Nanobody variants against bacterial large ribosomal subunit protein uL18

Target, uL18: MVSKVSVTRRAGRVRRKLKAVATERPRLSVYRSSKHIYAQVIDDVKGHTLAAASSLDKDLREKLKTGADVDAAGVVGKLIAERAKKAGIDKVVFDRGPYIYHGRVKALADAAREGGLEF

Starting nanobody (both chains are numbered sequentially): QVQLVESGGGMVQPGGSLRLSCAASGFTFSSQAMSWVRRAPGKGPEWVSTIVEPFNMESYAESVEGRFTISRDNAKNTLYLQMNSLKPEDTALYYCAKGRGNNWDGYYDYWGQGTQVTVSS

Every structure and binding outcome here is computed, not measured.

Would the p.Tyr107Met nanobody bind the target better or worse than its parent, the starting design?

Result: Neither; predicted binding is about the same. The pose shifts, but neither tyrosine nor methionine holds a steady target contact at this CDR3 position. The change is not kept.

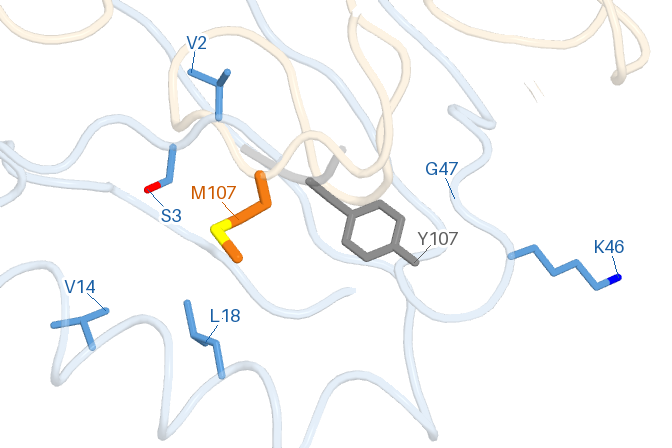
The p.Tyr107Met site, with the old side chain gray, the new one orange, and target residues including Lys46 and Gly47 blue. Only one of the repeated predictions is pictured each time, with dashes for its possible hydrogen bonds; the text counts only contacts that most of the models share.

In what direction, if any, would p.Val52Lys move binding?

Result: Sharply downward, by prediction. In the parent, CDR2 Val52 rests against target Thr49 and Ala52, while the lysine variant cannot be placed reliably. A long, charged side chain probably suits these small, neutral neighbours poorly. Valine stays.

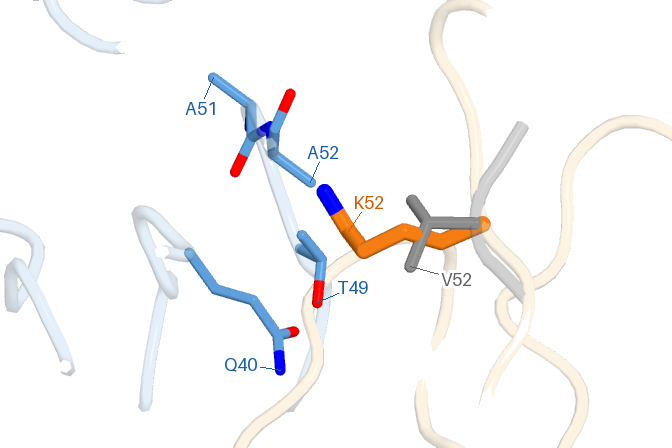
The p.Val52Lys variant laid onto the parent's pose, near target Thr49 and Ala52.

Does p.Asp105Arg give the target a stronger partner than the parent?

Result: No, an equivalent one in the model. CDR3 Asp105 only grazes target Arg27 and Ser29. In a shifted pose, arginine forms a salt bridge with target Asp95 and hydrogen bonds to Ser29 and the Val30 backbone. These gains may be offset as binder Arg100 nears the like-charged target Arg15 and binder Glu62 loses its packing against target Ser33. Aspartate stays.

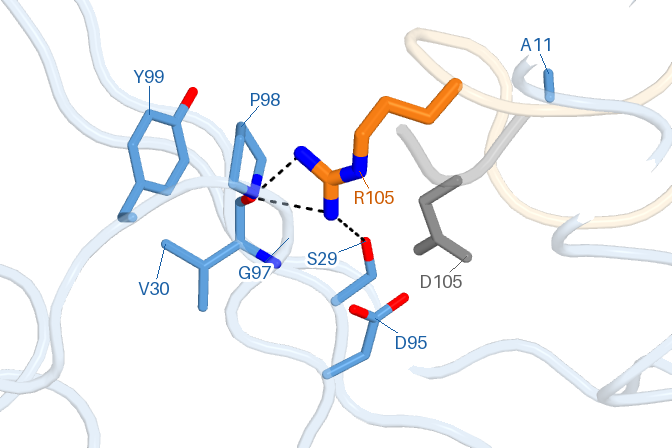
The p.Asp105Arg site with target Ser29, Val30 and Asp95.

Does p.Arg100Trp make the association less stable?

Result: No, it is predicted to become more stable. CDR3 Arg100 forms a salt bridge with target Asp44 but also lies near the positive Arg27. Tryptophan instead packs against target Ile42, plausibly a good trade of mixed electrostatics for hydrophobic contact. As the pose shifts, the backbone of binder Tyr60 gains a hydrogen bond to target Tyr31, and binder Trp111 leaves target Val5. This variant becomes the parent.

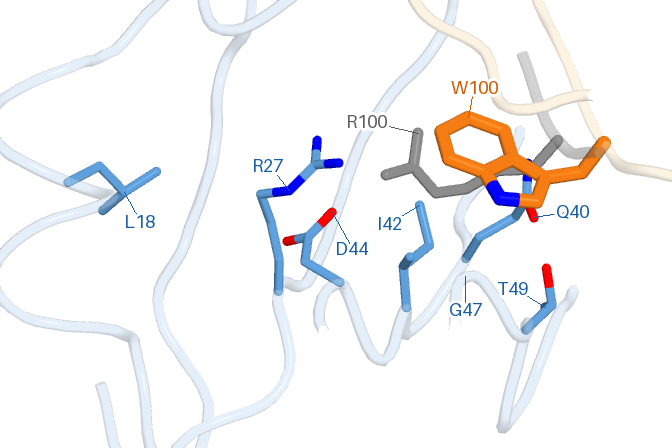
The p.Arg100Trp site with target Arg27, Ile42 and Asp44.

Would the p.Met57Tyr variant bind better or worse than the parent?

Result: Better, by prediction. CDR2 Met57 lies against target strand residues Gln40, Ala52, Ala53 and Ser54. Tyrosine keeps these contacts in an adjusted pose and also reaches target Tyr38, suggesting that a broad ring covers this surface more fully. The change is carried forward.

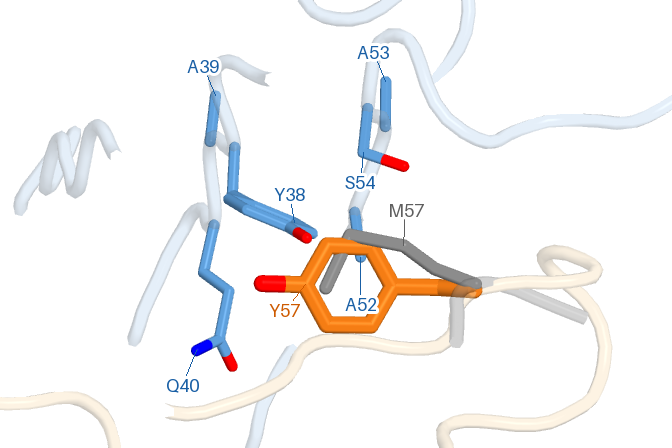
The p.Met57Tyr site with target Tyr38, Gln40 and Ala52 to Ser54.

Which way, if at all, would p.Ser59Tyr move binding?

Result: Steeply downward in the model. Framework Ser59 sits against target Tyr38, and no dependable pose emerges with tyrosine in its place. There may be too little room for a ring. The parent stands.

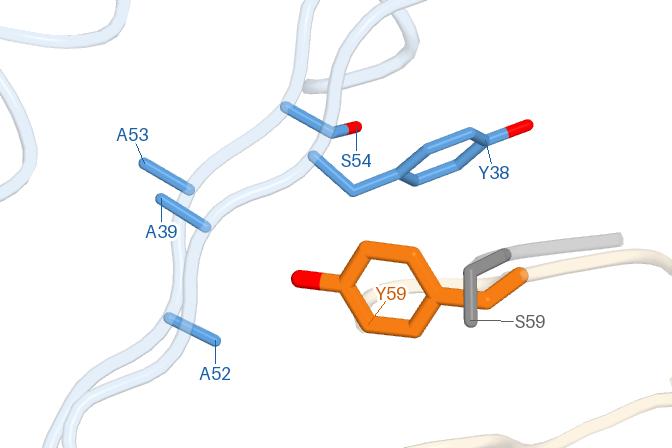
The p.Ser59Tyr site with target Tyr38, Ala39 and Ser54.

Would p.Trp104His give the target a stronger partner?

Result: No, a far weaker one is predicted. CDR3 Trp104 contacts target Asp95, Gly97 and Pro98 and hydrogen-bonds to the Val30 backbone. The histidine variant has no trustworthy placement, perhaps because its smaller, more polar ring cannot fill the space the indole occupies. Tryptophan stays.

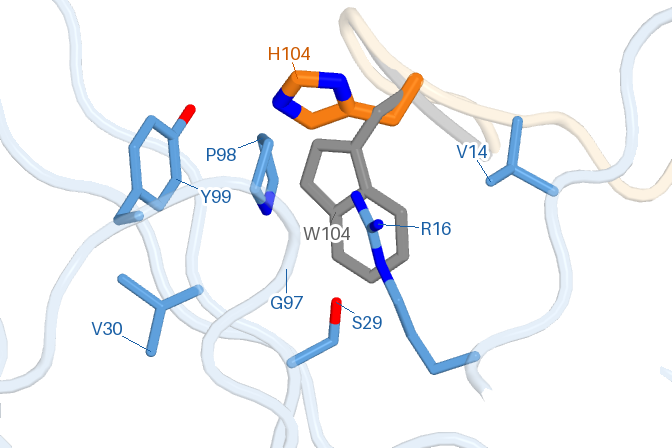
The p.Trp104His variant laid onto the parent's pose, near target Val30, Gly97 and Pro98.

Does p.Tyr110Lys make the complex less stable?

Result: Yes, much less stable by prediction. CDR3 Tyr110 has no lasting target contact in the parent, yet the lysine variant finds no convincing pose. The contacts do not explain this loss, and the change is dropped.

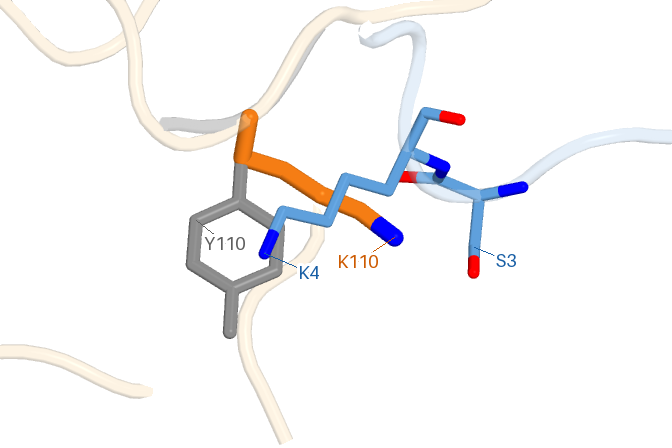
The p.Tyr110Lys variant laid onto the parent's pose, near target Ser3 and Lys4.

Would the nanobody bind better or worse with p.Tyr57Asn?

Result: Far worse, as modelled. The parent's Tyr57 spans target Tyr38, Gln40 and Ala52 to Ser54, whereas asparagine leaves the pose uncertain. A short, polar amide likely offers too little surface for this CDR2 contact. Tyrosine stays.

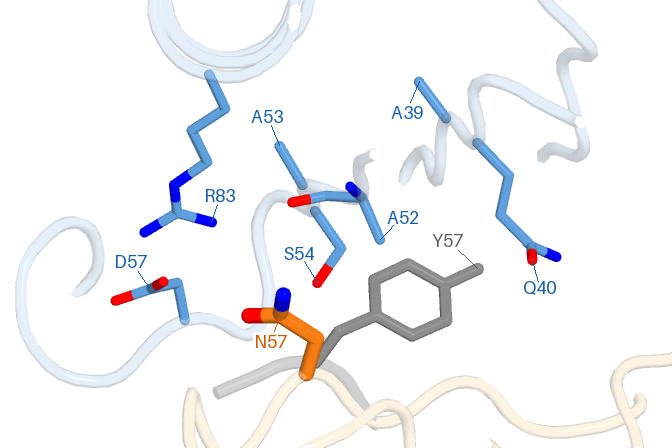
The p.Tyr57Asn variant laid onto the parent's pose, near target Gln40 and Ala52 to Ser54.

In what direction, if any, would p.Asp105Phe move binding?

Result: A long way downward, by prediction. In the parent at this step, CDR3 Asp105 forms a salt bridge with target Arg27. Phenylalanine cannot pair with a charge in the same way, which may be why the variant has no reliable pose. The change is not kept.

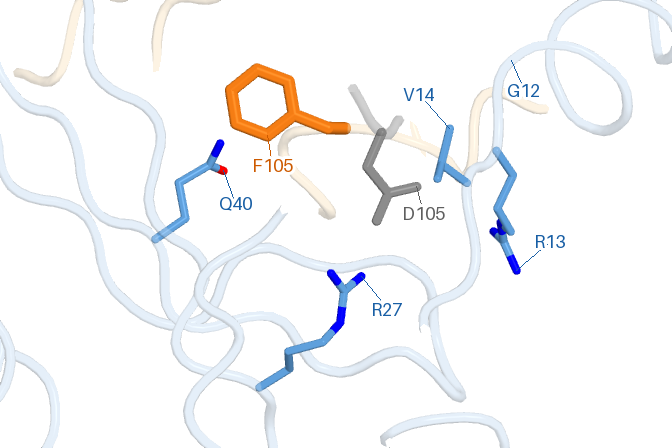
The p.Asp105Phe variant laid onto the parent's pose, near target Arg13, Arg27 and Gln40.

Does p.Trp100Gln make the nanobody a stronger partner?

Result: No, a much weaker one in the model. CDR3 Trp100 leans on target Ile42, while glutamine makes no steady contact. The pose shifts, and binder Trp104 loses target Asp95 and its hydrogen bond to the Val30 backbone. New packing of Trp104 against target Tyr31, and of binder Tyr107 against target Arg15, apparently cannot compensate. Tryptophan stays.

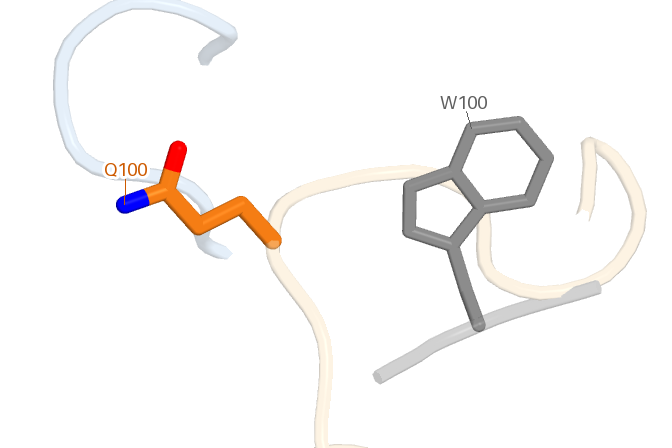
The p.Trp100Gln site, with the parent laid onto the variant's pose and no target residue near enough to draw.

Does p.Tyr57Ile make the association less stable?

Result: Yes, predicted stability falls greatly. Isoleucine keeps target Ala52 and Ala53 but gives up Tyr38, Gln40 and Ser54. Nearby in CDR2, Phe55 loses its packing along target Leu50 to Ala52, although binder Val52 gains target Ala52 and binder Glu65 gains target His36. Position 57 seems to need reach and shape, beyond hydrophobicity alone. The parent stands.

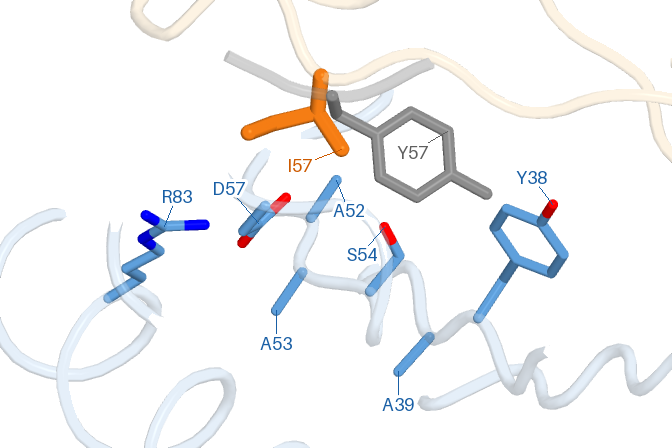
The p.Tyr57Ile site with target Tyr38, Ala52, Ala53 and Ser54.

Would the p.Asn103Pro variant bind better or worse than the parent?

Result: Better, as computed. Both residues touch target Tyr31 from CDR3, but the pose shifts around them. Binder Trp104 gains packing against target Val30 and Tyr31 while losing Asp95 and the hydrogen bond to the Val30 backbone, and binder Asn102 leaves target Tyr31. Proline restricts the backbone and may favor a loop shape that seats Trp104 well. This variant becomes the parent.

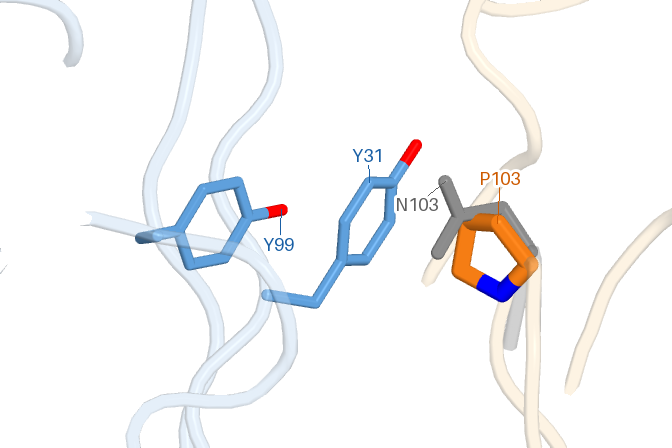
The p.Asn103Pro site with target Tyr31 and Tyr99.

Which way, if at all, would p.Gly106Lys move binding?

Result: Neither way; predicted binding stays roughly put. Neither residue steadily engages the target from this CDR3 position. In the shifted pose, binder Asn102 regains target Tyr31 and the backbone of binder Gly101 loses a hydrogen bond to target Gln40, possibly an even exchange. Glycine stays.

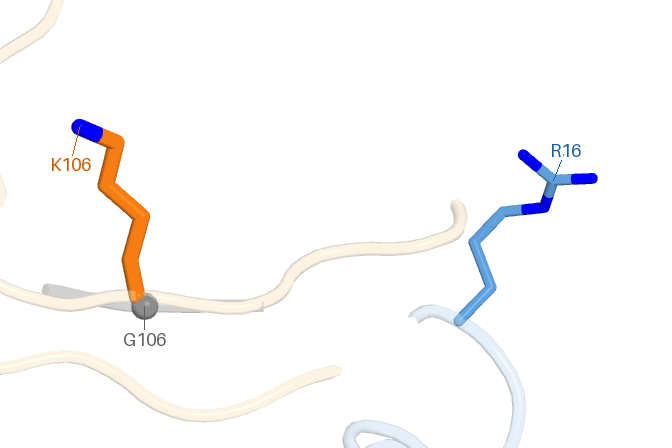
The p.Gly106Lys site with target Arg16.

Would p.Asp105Val give the target a stronger partner?

Result: No, a far weaker one is expected. CDR3 Asp105 pairs with target Arg27, despite lying near the like-charged Asp95, whereas valine holds no steady contact. The pose moves, giving binder Trp100 a hydrogen bond to the target Gly47 backbone but breaking the one between binder Gly101 and target Gln40. The salt bridge seems to outweigh the nearby repulsion. Aspartate stays.

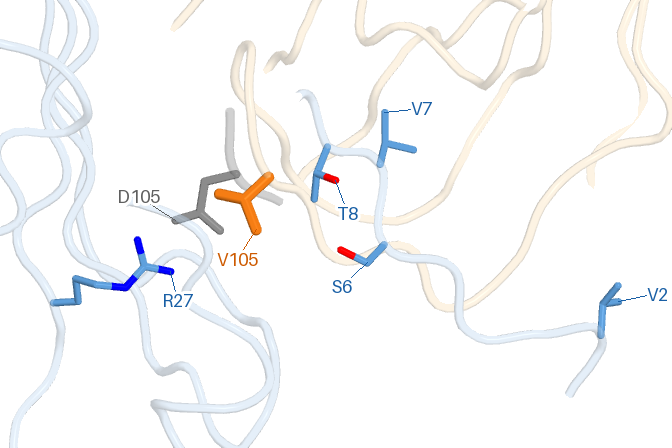
The p.Asp105Val site with target Val7, Thr8 and Arg27.

Does p.Tyr110Phe make the complex less stable?

Result: No, modelled stability is about the same. CDR3 Tyr110 has no persistent contact, while phenylalanine meets target Thr8 and Arg9 in a shifted pose without clear benefit. Set beside the lysine variant, this suggests that the ring matters more than its hydroxyl. The parent stands.

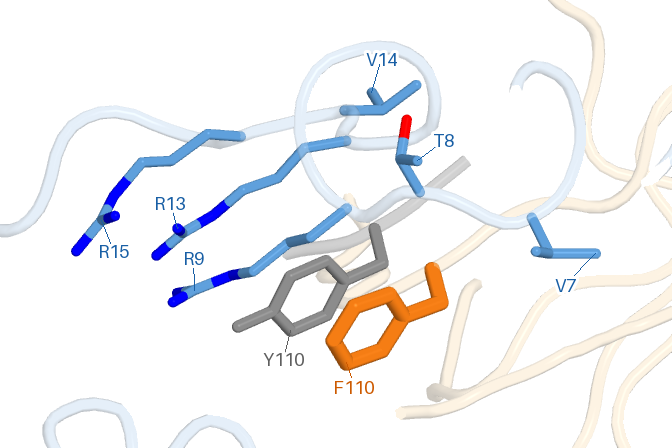
The p.Tyr110Phe site with target Thr8 and Arg9.

Which design ranks best overall?

It carries p.Met57Tyr, p.Arg100Trp and p.Asn103Pro. Its interface is modelled with confidence, and its predicted binding is far better than that of the starting design.

Final sequence: QVQLVESGGGMVQPGGSLRLSCAASGFTFSSQAMSWVRRAPGKGPEWVSTIVEPFNYESYAESVEGRFTISRDNAKNTLYLQMNSLKPEDTALYYCAKGWGNPWDGYYDYWGQGTQVTVSS

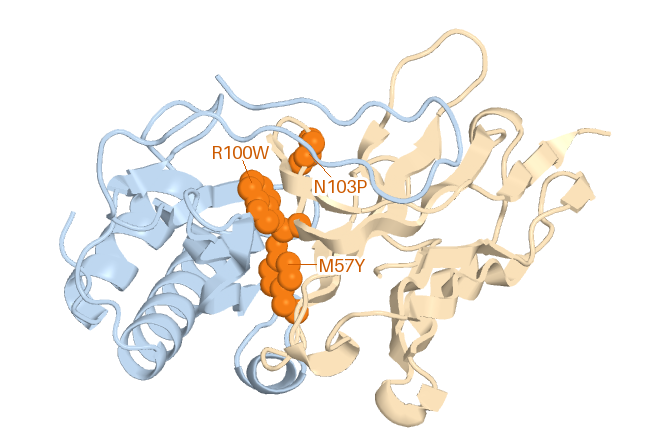
The whole final complex, with the target pale blue, the binder pale orange, and the changed side chains Tyr57, Trp100 and Pro103 as orange spheres.

What does this target want from a binder?

The predictions favor large aromatic side chains at the main packing sites: Tyr57 across the target strands bearing Tyr38, Gln40 and Ala52 to Ser54, Trp100 on target Ile42, and Trp104 against target Val30, Tyr31 and Gly97 to Tyr99. They also favor proline at binder position 103, perhaps for loop shape. Position 105 appears to need a charge with a partner: aspartate pairs with target Arg27, and arginine, tried only in the starting design, does about as well while reaching target Asp95. Binder Phe55 and framework residues Trp47, Tyr60, Glu62 and Glu65 add packing and hydrogen bonds, though no step tests them.

In the binder, the predictions argue for keeping Val52 and Ser59 compact and retaining a ring at 110. They argue against lysine at 52 or 110, tyrosine at 59, smaller side chains at 57, 100 or 104, and hydrophobic ones at 105. Methionine at 107 and lysine at 106 make little predicted difference.